# Reshaping a minibinder's interface, round by round

The target is a type I restriction modification DNA specificity domain-containing protein from Bacilli.

Target sequence: MTAIQNHKPGVLSSVSFGFVWEQRKVGDLISDYTEKTIIQNQYPVLTSSQQQGIVFQEEYFAERQVTTNENIGYYVLPRGYFTYRSRSDTSLFVFNRNNIISKGIISYYYPVFYARNCDSNFLLRRLNFGVDSQLSMAAEGTGQKVLAHSKFKSMTVFVPSIKNQEKIGLFFERMDNLITLHQREPN

Starting binder sequence: MTKIQKVLAELEKLLGKDLSEMKELIDAIKSGNSNEKKYRALSGAGMSLFVEVMQNVSEENRSKVTEAGLELFELMKEVIEAARKREQ

Here is the predicted structure of the unmutated complex.
């Protein structure tokens, strides 16, 4: 249990304790982005994979991909914005950011959002770590599990002050750049 | 004793936890015995440190642990930057 409510009138959702992590709803840390394409193939089609992050759909489903699917109504996924596949056969949900193209499109199974009132590099790590029990409880269904976006936004995570998020996020940004130099093609 | 070793030792005392895996990963990266898997493991260990630390420490120790953890992250950035320069 971290620092919870103290005697302050009008409880603040964000407290300036610097070194204490506060519980926040995911919905208070993100904003949904719901722009949809109305033009077939307006931007390259993306997918969010558990193992490879955001990738071009044609490369991920290469060889014999028959992509006659209409993509009007797909969400736009700008660079730096987050998504996840809302359906999982393994009950594993992974959150990824588009770091490969300025704009792509992704199917309606992939809610799109961006960070608000928090550091994006920190948030990426925070959402993918230490939340498995909440994801398991929030996801519904037998066989294929569905994480409804409203249920995702109702989850809670502990976060430090924005200044400390920035320090932590910078560390992870440098680690990601190092990993990219080693294994991934540049954008 | 290096600054990183001192900070890790302080964190071990404050947490009552063994941080030898993190020490080994840092040492491997410093010596050039590193790869993508070790970088990812260090990244995960770093996040685990903050999450576990914040959930279980007494109020008196929270500021000491958070301060030491942030100092560790600052020092690790130096290690990572040096590794990045070697690999460019």
């Amino acid at each position: 249990m971290t620092a919870i409510q103290n005697h302050k009138p009008g409880v603040l959702s964000s407290v300036s304790f610097g070194f204490v992590w506060e519980q926040r709803k995911v919905g208070d840390l993100i904003s949904d982005y719901t722009e949809k394409t109305i033009i077939q193939n307006q931007y390259p089609v993306l997918t969010s994979s558990q193992q490879q992050g955001i990738v071009f759909q044609e490369e991920y489903f290469a060889e014999r991909q028959v992509t006659t699917n209409e993509n009007i109504g797909y969400y736009v996924l700008p660079r730096g914005y987050f998504t996840y596949r809302s359906r999982s056969d393994t009950s594993l949900f992974v959150f990824n950011r588009n770091n490969i193209i300025s704009k792509g499109i992704i199917s309606y199974y992939y809610p799109v959002f961006y960070a608000r009132n928090c550091d994006s590099n920190f948030l990426l790590r925070r959402l993918n770590f230490g939340v498995d029990s909440q994801l398991s409880m929030a996801a519904e269904g037998t066989g294929q599990k569905v994480l409804a976006h409203s249920k995702f936004k109702s989850m809670t995570v502990f976060v430090p002050s924005i200044k400390n998020q920035e320090k932590i996020g910078l560390f992870f940004e440098r680690m990601d750049n190092l990993i990219t130099l080693h294994q991934r093609e540049p954008n | 004793m290096t600054k990183i070793q001192k900070v890790l030792a302080e964190l071990e005392k404050l947490l009552g936890k063994d941080l030898s895996e993190m020490k080994e990963l840092i040492d491997a990266i410093k010596s050039g015995n590193s790869n993508e898997k070790k970088y990812r493991a260090l990244s995960g260990a770093g996040m685990s440190l903050f999450v576990e630390v914040m959930q279980n420490v007494s109020e008196e120790n929270r500021s000491k642990v958070t301060e030491a953890g942030l100092e560790l992250f600052e020092l690790m950035k130096e290690v990572i930057e040096a590794a990045r320069k070697r690999e460019q």

All structures and outcomes here are computed, with nothing measured in an assay.

## The edges of the interface

Round 1. Binder R40 rests against target I179, E67 against target F19, and E87 hydrogen-bonds to target H182. What does R40M/E67D/E87A do?

Prediction: Computed affinity falls, and the starting design remains the parent sequence. The variant cannot be placed reliably on the target. Alanine cannot make the side-chain hydrogen bond, which may matter, but any of the three mutations could be responsible.

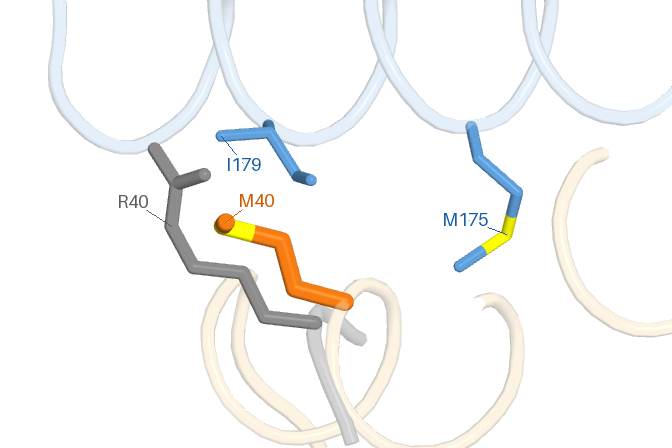
R40M overlaid on the parent's pose near target M175 and I179, with the old side chain gray, the new one orange and target residues blue. Throughout, dashed lines are the polar contacts of just the one model drawn; the description keeps to bonds found in a majority of the models.

Round 2. R62, on binder helix 4, only grazes target T2 and F19. How does R62N fare?

Prediction: It is expected to weaken binding and is dropped. No dependable pose emerges, and the arginine's faint contacts do not explain the loss.

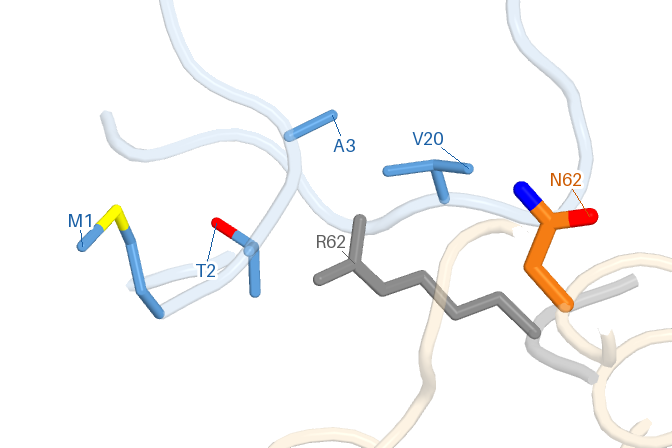
R62N overlaid on the parent's pose, with target M1, T2, A3 and V20.

## Along the target helix

Round 3. Binder Y39, on helix 3, lies against target M175, L178 and I179, while F73, on helix 4, meets target F171 and F172. What comes of Y39F/F73H?

Prediction: The pair is harmful in the model, leaves the pose uncertain and is not kept. A smaller, more polar histidine may suit the two phenylalanines poorly, though the lost tyrosine hydroxyl could also count.

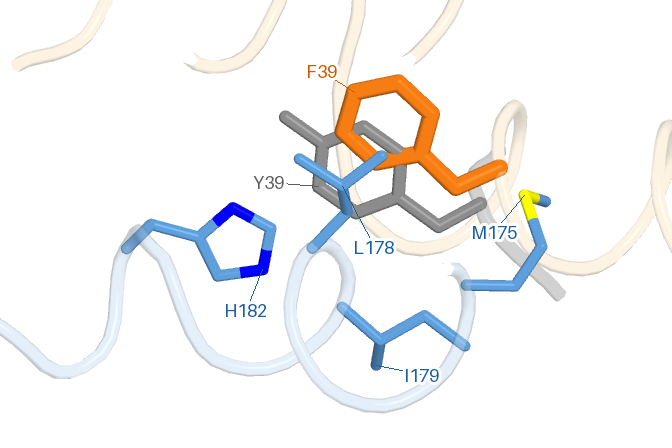
Y39F beside target M175, L178, I179 and H182.

Round 4. On binder helix 3, S43 touches target M175 and M54 touches target W21. What happens when S43Q/M54W enlarges both?

Prediction: Modelled affinity hardly moves, so the parent sequence stays. Q43 adds contacts with target F172 and I179 and a hydrogen bond to D176, while W54 still meets target W21. The binder shifts and its Y39 loses target M175 and L178, so gains and losses may cancel.

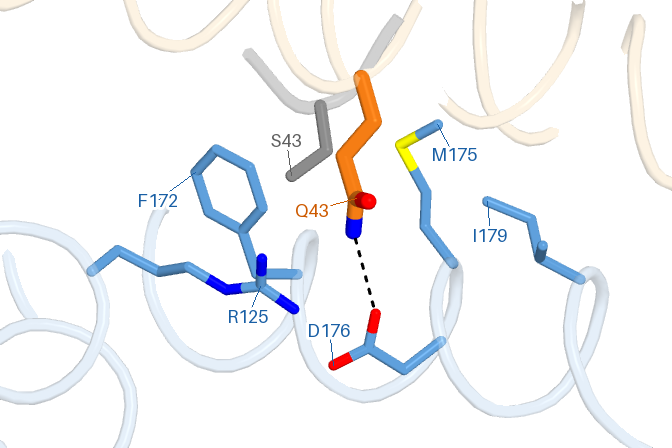
S43Q among target R125, F172, M175, D176 and I179.

Round 5. Binder S43 sits against target M175, F50 against target W21 and I168, and L70 against target N164 and I168. What about S43K/F50M/L70H?

Prediction: The trio is expected to strengthen binding and becomes the parent sequence. In a shifted pose, K43 lies along target F172, M175 and I179 and forms a salt bridge with D176. M50 keeps the old partners and adds target F172, while H70 has no stable contact. Lysine plausibly fits because its carbon chain covers hydrophobic residues while its charged tip reaches the acid, but its effect is not isolated.

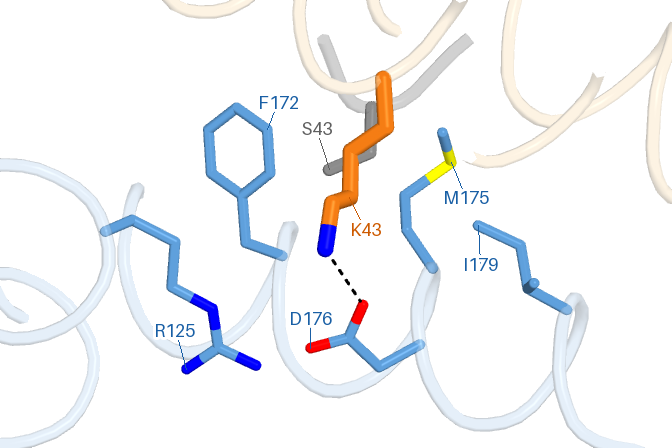
S43K among target R125, F172, M175, D176 and I179.

## Across binder helices 3 and 4

Round 6. Binder Q55 now contacts F158 on a target strand. In a target loop, V20 is brushed by binder R62 and F19 is met by binder T66. What does Q55D/R62K/T66I bring?

Prediction: Computed affinity falls sharply, and the set is discarded. There is no trustworthy pose to inspect. A negative charge beside the F158 ring is one possible cost, and the bulkier isoleucine is another.

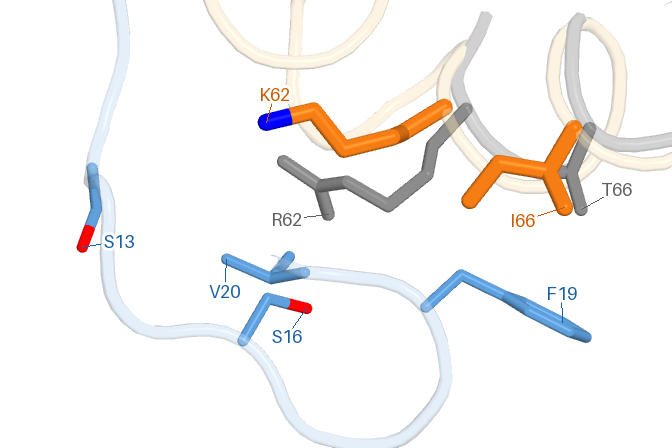
T66I and R62K overlaid on the parent's pose, with target S13, S16, F19 and V20.

Round 7. E36, on binder helix 3, leans on target I179. What is the effect of E36D, which keeps the charge and removes one methylene?

Prediction: It greatly destabilizes the modelled complex, leaving no reliable pose, so E36 stays. Since the charge is unchanged, glutamate's reach may be what counts. Aspartate also tends to be less comfortable in a helix.

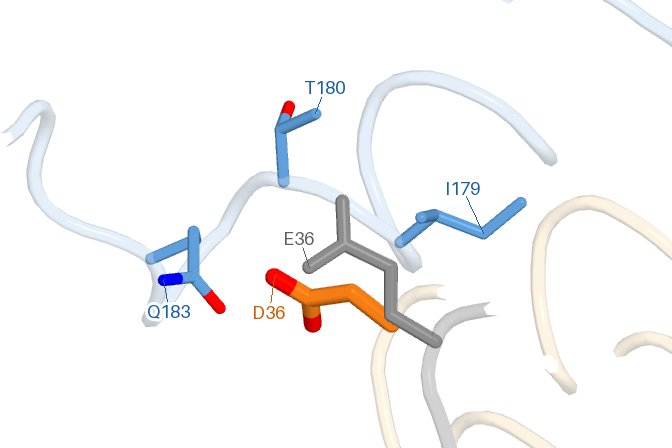
E36D near target I179, T180 and Q183.

Round 8. Binder M47 nestles among target R125, R126, F129 and F172. T66 touches target F19, and F73 touches target F171 and F172. How does M47V/T66I/F73R compare?

Prediction: This combination is expected to be very harmful and is set aside, its placement unresolved. Valine may be too short to fill methionine's space, and arginine brings charge to an aromatic patch. T66I also appears in round 6, but its own contribution is unknown.

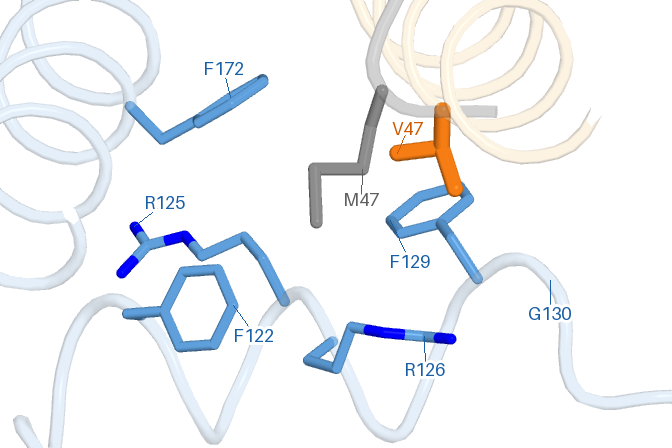
M47V overlaid on the parent's pose, with target F122, R125, R126, F129 and F172.

Round 9. Binder R40 contacts target I179, E81 contacts target L178, and E59 has no consistent partner. What follows from R40L/E59D/E81R?

Prediction: Modelled binding probably weakens, and the parent sequence is retained. L40 still meets target I179, D59 remains unengaged, and R81 only skims target L178. As the pose shifts, binder I80 gains target L178, but E36 and R84 both lose target I179, which may tip the balance.

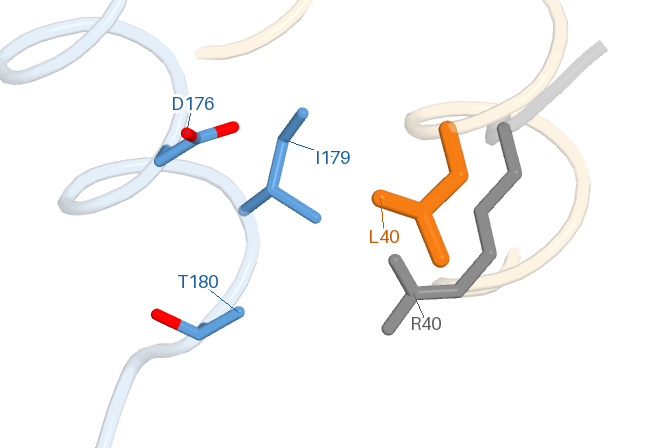
R40L beside target D176, I179 and T180.

Round 10. Binder Q55 and T66 rest on target F158 and F19, respectively. What if Q55Y/T66Y gives each ring an aromatic neighbour?

Prediction: Expected affinity falls steeply, and neither tyrosine is kept. The rings may be too bulky for these sites, though without a credible pose that remains a guess.

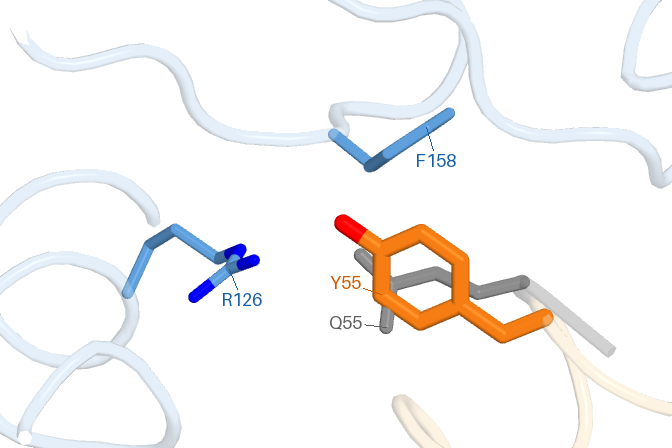
Q55Y overlaid on the parent's pose, with target R126 and F158.

Round 11. Binder F73 sits against target F171 and F172. What does F73R do on its own?

Prediction: It severely weakens computed binding and yields no settled pose, so F73 stays. This patch appears to need a hydrophobic partner, consistent with the histidine variant in round 3. F73R could also be enough to account for round 8.

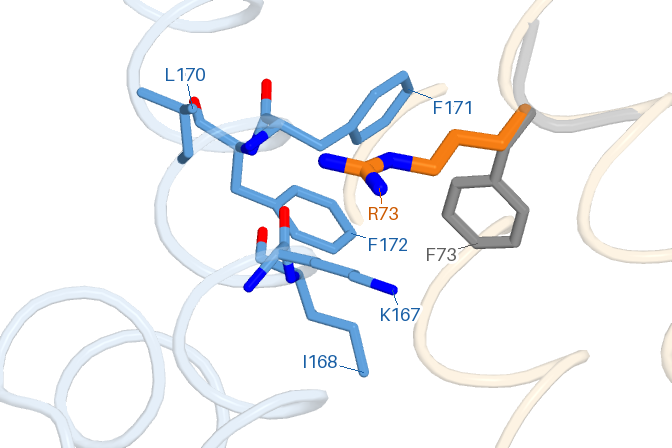
F73R overlaid on the parent's pose, with target K167, I168, L170, F171 and F172.

## Around target L178, W21 and H182

Round 12. On binder helix 4, S63 has no lasting contact. R84 hydrogen-bonds to the backbone of target L178 and I179 and lies against I179 and L181. Where does S63E/R84F lead?

Prediction: The pair strongly stabilizes the modelled complex and joins the parent sequence. F84 settles against target N177, L178 and L181, while E63 lightly brushes target S16 and V20. The binder shifts, bringing Y39 onto target L178 and H182, and L42 onto target M175. A hydrophobic ring seems well suited to the leucines, but the gain could come from either mutation or the repositioning they cause.

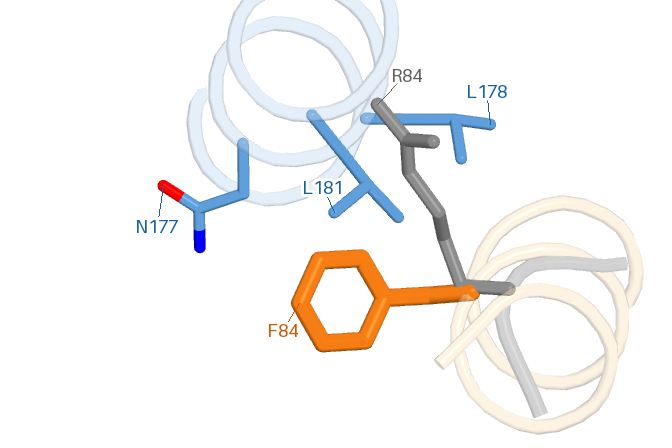
R84F with the old binder overlaid on the new pose, beside target N177, L178 and L181.

Round 13. Binder M54 touches target W21, R126 and F158, and F84 covers target N177, L178 and L181. What is the result of M54G/F84Q?

Prediction: It is expected to be harmless but no help, so the parent sequence stands. G54 makes a backbone-to-backbone hydrogen bond with target W21, while Q84 only grazes target R174, N177 and L178. Another shift puts binder M50 against target I168, F171 and F172, perhaps compensating. The F84 ring thus looks dispensable here, which cautions against crediting it with all of round 12.

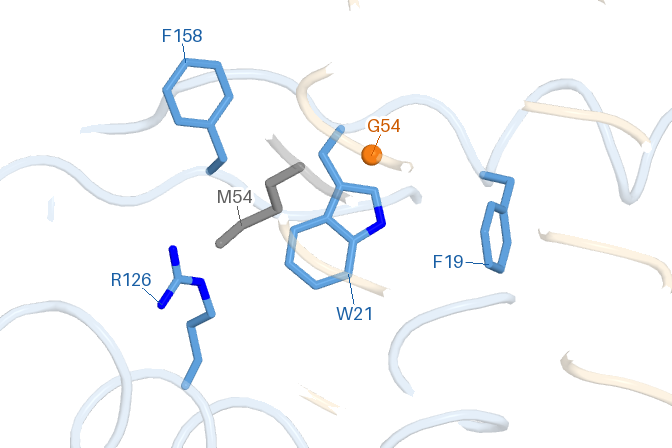
M54G near target F19, W21, R126 and F158.

Round 14. With binder M54 still against target W21, R126 and F158, what does the more polar M54Q do?

Prediction: Computed affinity is essentially unchanged, and methionine stays. Q54 keeps target W21 and F158 but loses R126. Together with the tryptophan and glycine variants, this suggests a tolerant position.

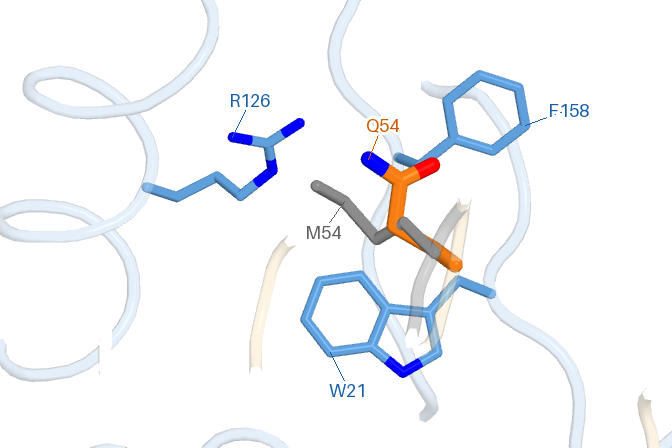
M54Q beside target W21, R126 and F158.

Round 15. E87, near the end of binder helix 4, touches target H182 and hydrogen-bonds to it. What happens when E87R reverses the charge?

Prediction: Modelled affinity rises, and the mutation is carried forward. R87 keeps both interactions, and binder E36 now also reaches target H182. Removing a negative charge may let E36 approach more easily, though such similar contacts explain little.

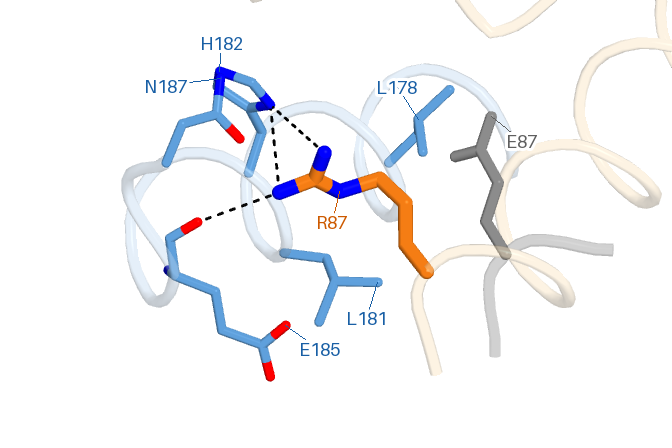
E87R with target L178, L181, H182, E185 and N187.

## The whole interface

The best design carries S43K/F50M/S63E/L70H/R84F/E87R. Its interface is modelled with confidence, and it is predicted to bind far more strongly than the start.

Final binder sequence: MTKIQKVLAELEKLLGKDLSEMKELIDAIKSGNSNEKKYRALKGAGMSLMVEVMQNVSEENREKVTEAGHELFELMKEVIEAAFKRRQ

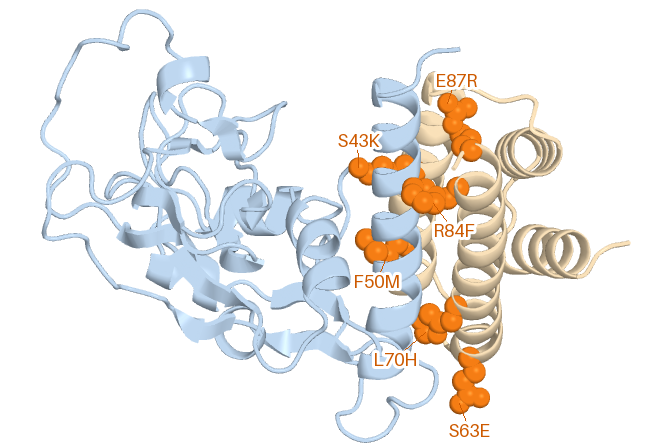
The final complex, with the target pale blue, the binder pale orange and side chains that differ from the start as orange spheres.

The predictions favor hydrophobic cover for target F171, F172, M175 and L178, supplied by binder Y39, L42, M47, F73, M76 and I80. The evidence is most direct for an aromatic at 73. Around this core they favor long polar side chains: binder E36 by target I179 and Q183, K43 paired with target D176, E81 paired with target R174, and R87 at target H182. By the target loop holding F19 and V20, binder position 62 prefers arginine to asparagine.

Binder position 54 accepts varied side chains, and the leading designs combine E63 with an uncharged residue at 84. The predictions argue most clearly against arginine at 73 and aspartate at 36. Changes at binder position 66 also call for caution: every variant with a bulkier residue there fares much worse, though always alongside other mutations.